Engineer: A lone tryptophan sits on a loop at this site on ribosomal RNA large subunit methyltransferase H, from Beijerinckia indica subsp. indica.

The target sequence is MRLQLIGIGRTKAGAERELTARYLERAGQAGRAIGFPSVELREIEESRARRGDERKAQEGKAIRALLQPASLIVAFDEHGRSIDSEGFADCLGQARDSGKAMMHFLIGGADGLEPALTESAAFVFAFGKMTWPHQLVRIMAAEQIYRAMTILGHHPYHRA

The starting minibinder is MSSYERLLAEIYRFMAKFEGGEEARREVEEAADNELDALTLAIDGLIDLRQESDRREERRRSQ

Folding the sequences together gives this model.
């Protein structure tokens, strides 16, 4: 099953881009042997619309253009269920075993995701009760994908 | 301030919001060989602190 992280906002060269890339590269290397042949990042430019709801709608339209048939959608949203690394890994493993071609992981910009996307997602996760800057959410999502690969592959990275 | 220093300071600020955050920061500072290594260790520590906080809350609800 292919994994695709879709993030709103293009990351400039710097620490955020390098750290995200490091986790996604590790995830790709760890996942190949266990049924996850690729992990990629797709970046969508933030909308320049003046209204927050209009920005989210424009960004949501761009996200939907990337969504594949026979895919599973995971949204990261502050109102979602707090992510548990073992439960998250089980989610990825079950989707792979059910024959899903791709899992999309959606991260909104500063205004969050269009509500229609979170409402239609198979899973909506948060990183605890805290509100996070969207740049940190992208890094944490990449780390959790890598961690899920290590759990499914029985590597000693994850500490229960 | 570099992007690495700015990001690391932001991660440390969030770590400080959790029980054990000061100790986790010291462990990062002692173990890290460079800024990117420090960022990786800090993100690891932050995720662990958040998950432990969730487990503590779950235990309180089950009492």
């Amino acid at each position: 099953m292919r994994l695709q992280l879709i993030g709103i906002g293009r990351t400039k060269a710097g620490a955020e881009r390098e750290l995200t890339a490091r986790y996604l590269e590790r995830a790709g290397q760890a996942g190949r042997a266990i049924g996850f042949p690729s992990v990629e990042l797709r970046e969508i430019e933030e909308s320049r619309a003046r209204r927050g709801d209009e920005r989210k709608a424009q960004e949501g339209k761009a996200i939907r253009a990337l969504l594949q048939p026979a895919s599973l959608i995971v949204a990261f949203d502050e109102h979602g269920r707090s992510i548990d690394s073992e439960g998250f890994a089980d989610c990825l493993g079950q989707a792979r075993d059910s024959g899903k071609a791709m899992m999309h992981f959606l991260i909104g910009g500063a205004d969050g995701l269009e509500p229609a996307l979170t409402e239609s997602a198979a899973f909506v996760f948060a990183f605890g009760k805290m509100t996070w800057p969207h740049q940190l959410v992208r890094i944490m999502a990449a780390e959790q994908i890598y961690r899920a690969m290590t759990i499914l592959g029985h590597h000693p990275y994850h500490r229960a | 301030m570099s992007s690495y220093e700015r990001l690391l300071a932001e991660i440390y600020r969030f770590m400080a919001k959790f029980e054990g955050g000061e100790e986790a920061r010291r462990e990062v500072e002692e173990a890290a060989d460079n800024e990117l290594d420090a960022l990786t260790l800090a993100i690891d520590g932050l995720i662990d602190l958040r998950q432990e906080s969730d487990r503590r809350e779950e235990r309180r609800r089950s009492q």

How does the binder sit?

Analyst: Its first and third helices lie against the target, with binder Phe14 and Leu46 touching that tryptophan, Trp132. Every structure and outcome here comes from prediction, and no binding has been measured.

Engineer: What do the binder swaps Tyr4His and Arg50Ser do together?

Analyst: Predicted binding is improved, making this variant the incumbent, the design that later swaps build on. In the first helix, His4 keeps tyrosine's contact with target Ala15 and hydrogen bond to Glu18. In the third, Ser50 gives up arginine's hydrogen bonds to target Ser82 and Ile83 and only grazes Phe127, Gly128 and Trp132. The contacts don't explain the gain.

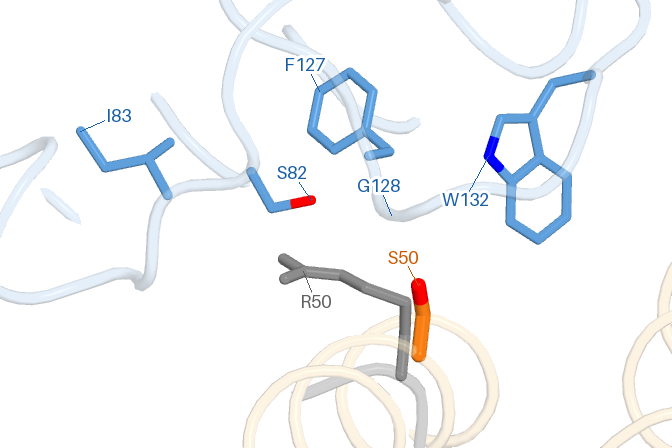
Arg50Ser near target Ser82, Ile83, Phe127 and Trp132, with the old side chain gray, the new one orange and target residues blue. Throughout, dashed lines are the polar contacts of just the one model drawn; some don't hold up in repeat predictions, and the text doesn't count them.

Engineer: And Thr40Gln with Ser50Leu?

Analyst: The pair outperforms the incumbent in silico and is carried forward. Gln40, in the third helix, reaches target Arg22 with a hydrogen bond, while Leu50 settles against target Phe127 and Trp132. An amide suits arginine and leucine suits aromatic rings, so either swap could be responsible.

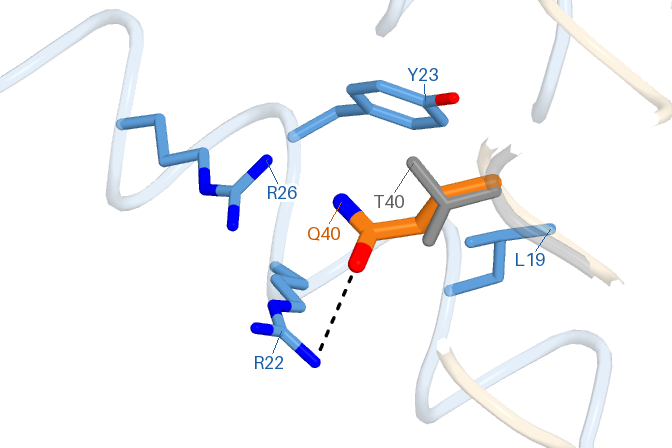
Thr40Gln beside target Leu19, Arg22, Tyr23 and Arg26.

Engineer: What about Ile43Tyr, midway along the third helix?

Analyst: Predicted binding is sharply reduced, so isoleucine stays. It nestles among target Tyr23, Ile139 and Glu143, whereas tyrosine merely brushes Leu136. The binder shifts, pulling its Leu7 off target Ile139 and its Ile47 off Met140. The rigid ring probably doesn't fit.

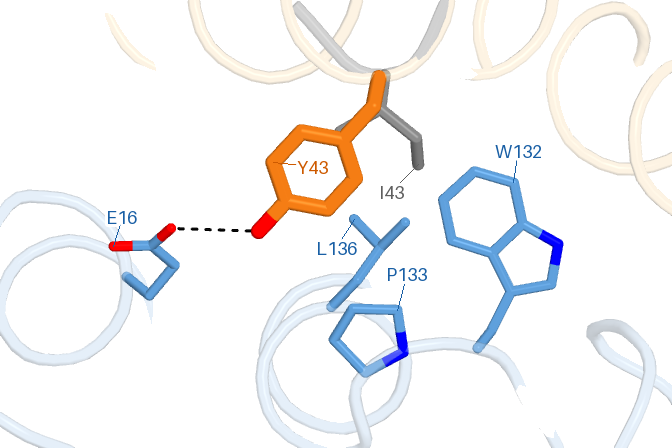
Ile43Tyr with target Glu16, Trp132, Pro133 and Leu136, the old binder laid onto the new pose.

Engineer: How do Ser3Asp and Leu39His fare?

Analyst: They are computed to be unfavorable and are dropped. Asp3 keeps serine's hydrogen bond to the target's Ala15 backbone but brings negative charge near Glu16. His39 still touches target Leu19, though it is more polar than leucine. Either mismatch may outweigh a new salt bridge from binder Arg6 to target Glu16.

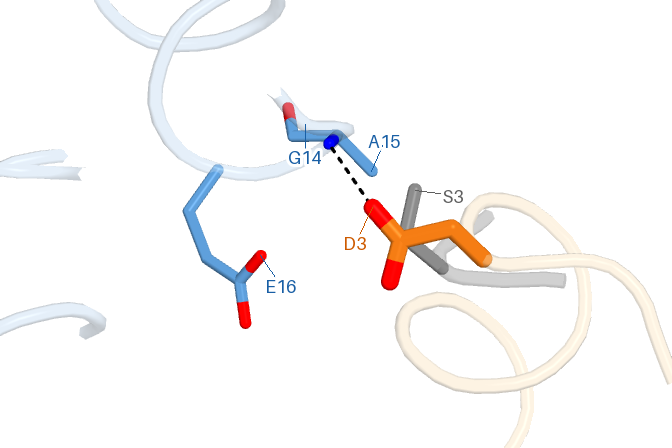
Ser3Asp beside target Gly14, Ala15 and Glu16.

Engineer: What happens with Ile43Met?

Analyst: The predicted effect is positive, and this becomes the incumbent. Methionine retains target Tyr23 and Ile139 and trades the charged Glu143 for Met140, while binder Glu10 comes to rest on target Leu136. A flexible, nonpolar chain plausibly follows this pocket better than branched isoleucine or bulky tyrosine.

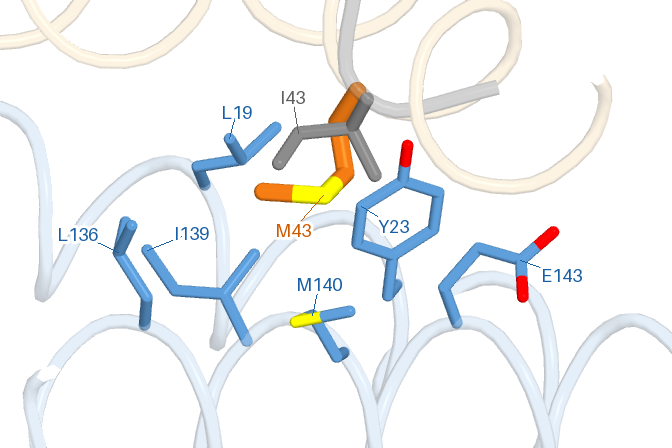
Ile43Met among target Tyr23, Ile139, Met140 and Glu143.

Engineer: And Leu7Glu, in the first helix?

Analyst: It underperforms badly in silico and is discarded. Leucine lies against target Ala15, Glu16 and Ile139. With glutamate, the binder adopts a different pose, where the new residue touches target Lys129 and hydrogen-bonds to Trp132. The original spot likely rejects a charge between nonpolar groups and another acid.

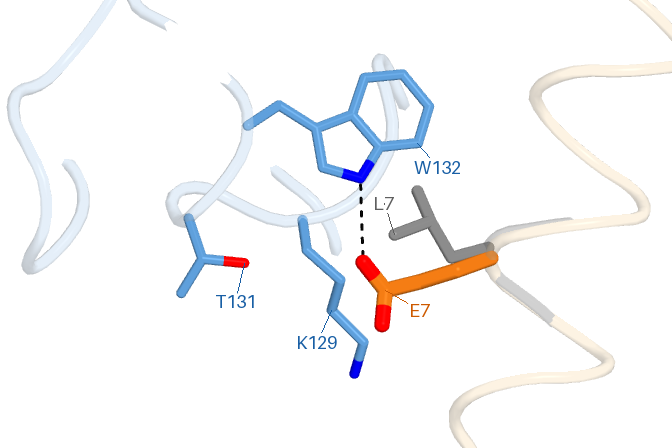
Leu7Glu with target Lys129, Thr131 and Trp132, the old binder laid onto the new pose.

Engineer: What does Gln40Ile do?

Analyst: Predicted binding is reduced, and glutamine remains. In the incumbent, Gln40 spans target Leu19, Arg22 and Tyr23 and hydrogen-bonds to Arg22 and Arg26. Isoleucine, shorter and without a polar tip, touches only Arg22. Binder Asp37 also loses its salt bridge to that arginine, suggesting the whole patch loosens.

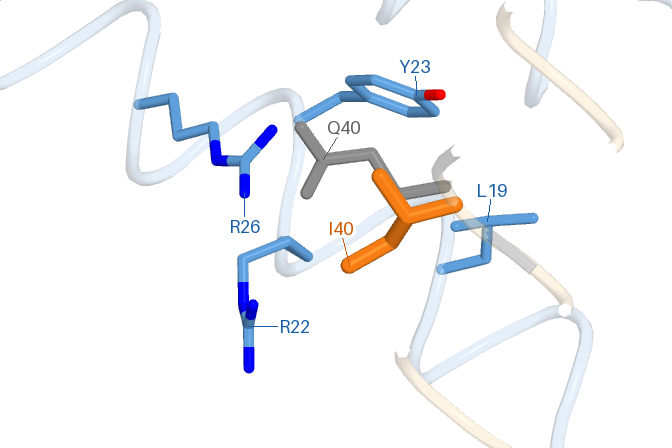
Gln40Ile beside target Leu19, Arg22, Tyr23 and Arg26.

Engineer: How about Leu50Val with Asp54Glu?

Analyst: Predicted binding is essentially unchanged, so the incumbent stands. Valine reaches target Phe127 and Trp132 as leucine does. Glu54 exchanges aspartate's hydrogen bond to target Ser82 for packing against Ser82 and Gly128. This end of the third helix seems to tolerate conservative swaps, unless their effects cancel.

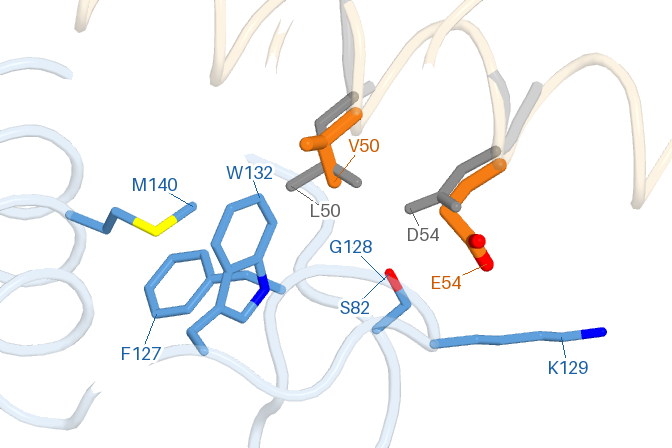
Leu50Val and Asp54Glu near target Ser82, Phe127, Gly128 and Trp132.

Engineer: What comes of Phe14Leu with Leu36His?

Analyst: The predicted effect is strongly negative, and neither is kept. Phe14 covers target Met130, Trp132, Pro133 and Leu136, of which leucine reaches only Trp132. Leu36, early in the third helix, lies across target Glu18, Leu19 and Arg22, while histidine engages only Arg22. Both swaps shed nonpolar contact, so the blame can't be divided.

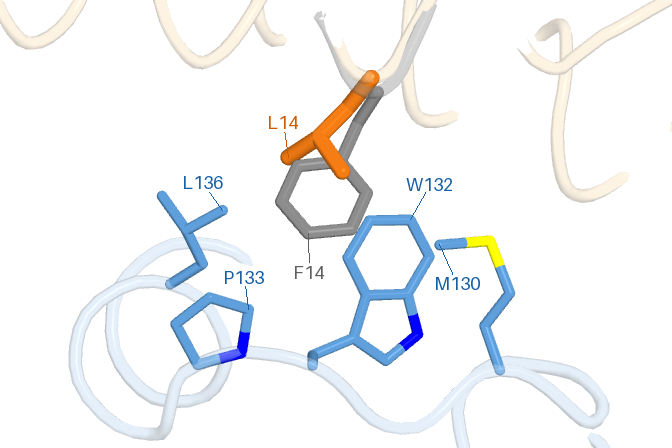
Phe14Leu beside target Met130, Trp132, Pro133 and Leu136.

Engineer: And Lys17Trp with Leu50Tyr?

Analyst: This variant underperforms in silico and is set aside. Trp17 rests on target Met130, which lysine hardly reaches, and Tyr50 adds target Gly128 and Met140 to leucine's partners. The contacts grow, so they don't account for the decline.

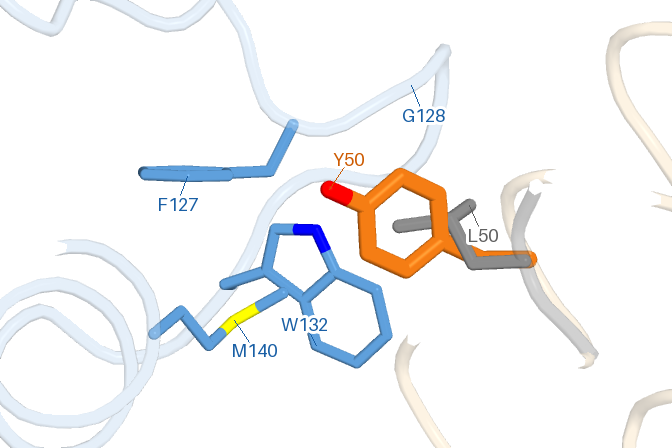
Leu50Tyr among target Phe127, Gly128, Trp132 and Met140.

Engineer: What about Leu36Tyr alone?

Analyst: It is computed to be highly unfavorable, so leucine stays. Tyrosine loses the packing on target Glu18, Leu19 and Arg22, making just a backbone hydrogen bond to Arg22. Binder Leu39 leaves target Leu19, and binder Asp37's salt bridge breaks. The ring apparently can't sit where leucine does.

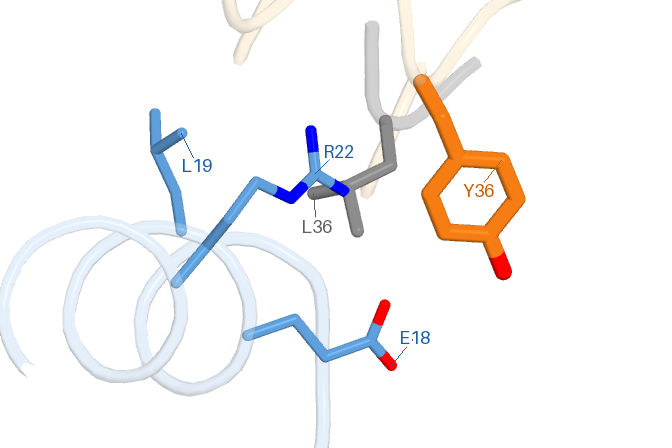
Leu36Tyr beside target Glu18, Leu19 and Arg22.

Engineer: How do His4Ile and Ile47Val compare?

Analyst: Predicted binding is greatly reduced, and the incumbent holds. Ile4 still touches target Ala15 but cannot make histidine's hydrogen bond to Glu18. Val47, a carbon smaller than isoleucine, keeps target Glu143 but loses Met140. Either loss could matter, as could the broken salt bridge from binder Asp37.

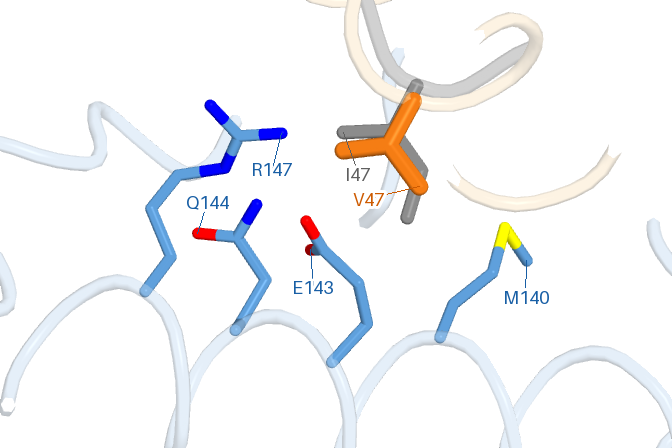
Ile47Val near target Met140, Glu143, Gln144 and Arg147.

Engineer: What is the result for Gln40Trp?

Analyst: The predicted effect is negative, so glutamine is retained. Tryptophan spreads over target Leu19, Arg22, Tyr23, Arg26, Tyr146 and Tyr157, but forfeits the hydrogen bonds to the arginines. Binder Asp37 loses its salt bridge, and binder Asp54 its bond to target Ser82. Extra surface seems a poor substitute for those polar links.

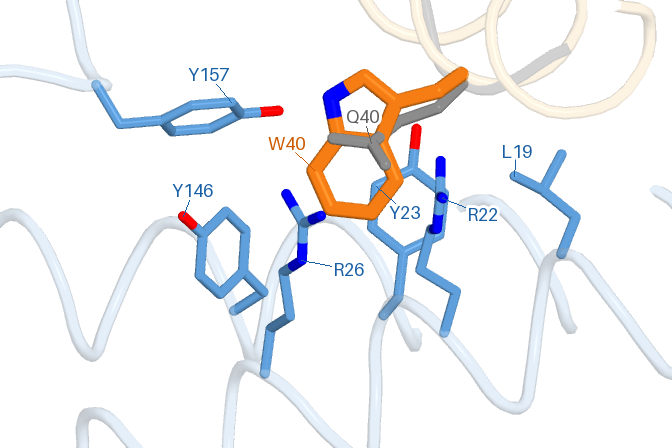
Gln40Trp among target Arg22, Tyr23, Arg26, Tyr146 and Tyr157.

Engineer: And Lys17Ile with Gln40Tyr?

Analyst: In silico they underperform by a wide margin, and both are dropped. Ile17 gains contact with target Met130. Tyr40 keeps a hydrogen bond to target Arg22 but not Arg26, while binder Leu36 loses target Leu19 and Arg22 and binder Asp37's salt bridge goes. The ring may displace its neighbors, though the swap at 17 could contribute.

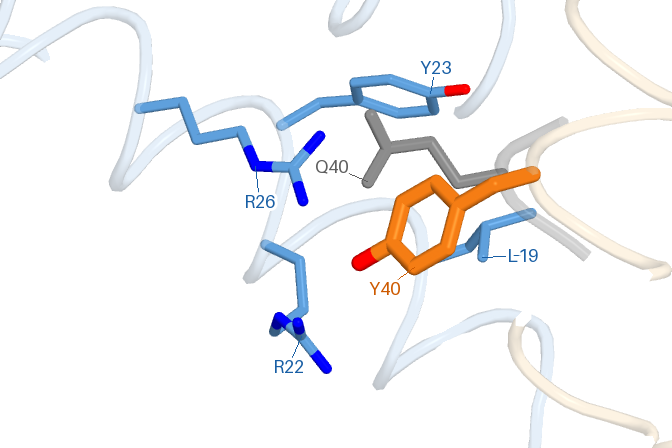
Gln40Tyr beside target Leu19, Arg22, Tyr23 and Arg26.

Engineer: What does Leu36Val give?

Analyst: Predicted binding is reduced, leaving leucine in place. Valine touches target Arg22 but misses Glu18 and Leu19, and binder Asp37 and Leu39 lose their partners. Since tyrosine also falls short, leucine's shape probably matters as well as its nonpolar character.

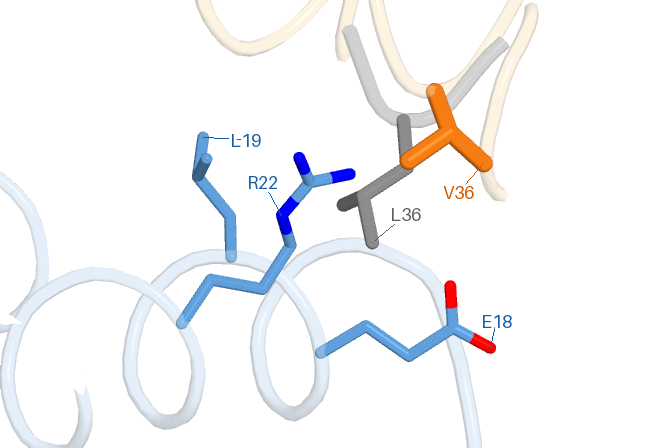
Leu36Val beside target Glu18, Leu19 and Arg22.

Engineer: How about Gln40Lys with Asp48Gln?

Analyst: The pair is computed to be very unfavorable and is not adopted. The prediction can't place the binder reliably, so the new contacts are unknown. Lysine would bring positive charge toward target Arg22 and Arg26, and Gln48 would lack aspartate's salt bridge to target Arg147. Both are only plausible causes.

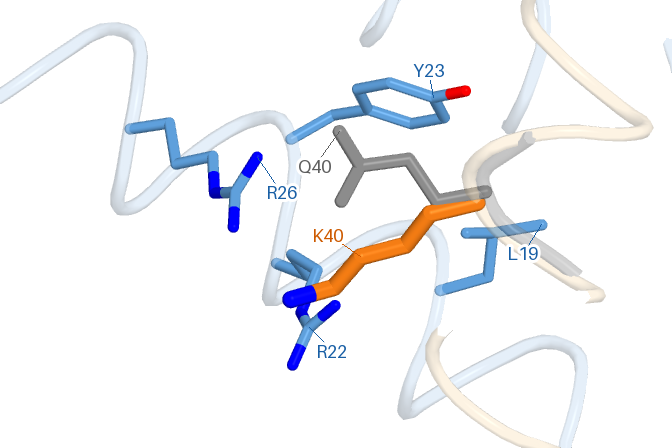
Gln40Lys with target Leu19, Arg22, Tyr23 and Arg26, the variant laid onto the earlier design's pose.

Engineer: And Ser3Arg with Lys17Asn?

Analyst: Predicted binding is much reduced, so neither carries forward. Arg3 loses serine's hydrogen bond to the target's Ala15 backbone and only skims Gly14 and Ala15. Asn17, like lysine, scarcely meets target Met130. The lost bond may contribute, but binder Leu36 also slips off target Leu19, and binder Leu50 off Trp132.

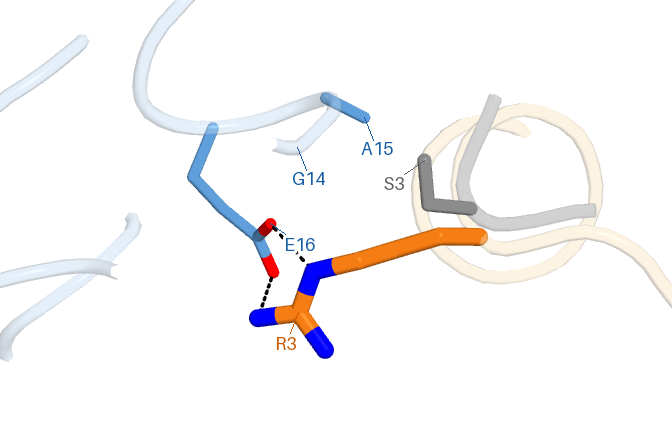
Ser3Arg beside target Gly14, Ala15 and Glu16.

Engineer: What do Leu36Glu and Leu39Ile do?

Analyst: Their predicted effect is large and negative, and the incumbent stays. Glu36 replaces leucine's packing with a negative charge near target Glu18, while Ile39 largely withdraws from target Leu19. Binder Asp37's salt bridge and binder Met43's contact with target Met140 vanish too. Repulsion and poorer packing may both be involved.

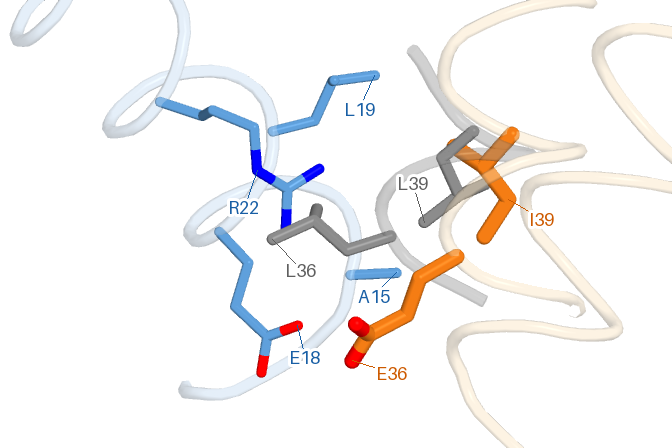
Leu36Glu and Leu39Ile near target Ala15, Glu18, Leu19 and Arg22.

Engineer: Which design comes out best overall?

Analyst: The one carrying Tyr4His, Thr40Gln, Ile43Met and Arg50Leu. Its predicted binding is greatly improved over the start, and its interface is modelled with confidence.

Its sequence is MSSHERLLAEIYRFMAKFEGGEEARREVEEAADNELDALQLAMDGLIDLLQESDRREERRRSQ

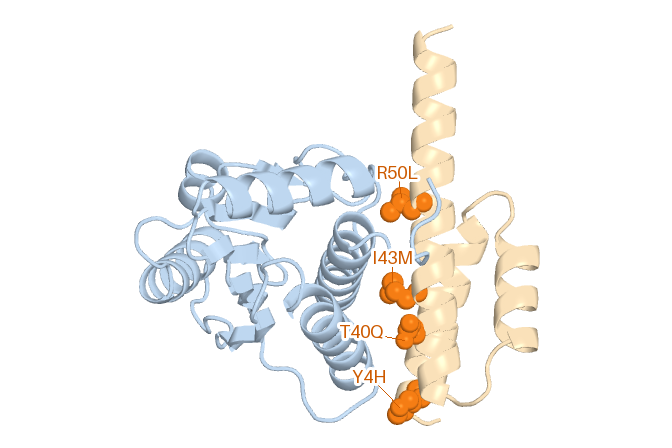
The whole final complex, with the target pale blue, the binder pale orange and side chains that differ from the start as orange spheres.

Engineer: So what does this target want from a binder?

Analyst: The predictions favor a nonpolar core of well-fitted side chains. Single swaps support binder Leu7 against target Ala15 and Ile139, flexible Met43 against Tyr23, Ile139 and Met140, and Leu36 across Glu18, Leu19 and Arg22. They also favor Gln40, whose amide bonds to target Arg22 and Arg26. Binder Asp37's salt bridge to Arg22 disappears in many weaker variants, though that position is never swapped.

Paired swaps give softer support for binder Phe14 over the target's Trp132 loop, Leu39 on Leu19, Ile47 on Met140, Asp48 opposite Arg147, and hydrogen-bonding side chains at 3 and 4. Binder position 50 appears to accept leucine or valine.

The predictions argue against aromatic rings at binder positions 36, 40 and 43, shorter branched chains at 36 and 40, and glutamate at 7. More tentatively, they discourage placing like charges near target Glu16, Glu18 or the arginines. A larger contact area alone does not improve predicted binding here.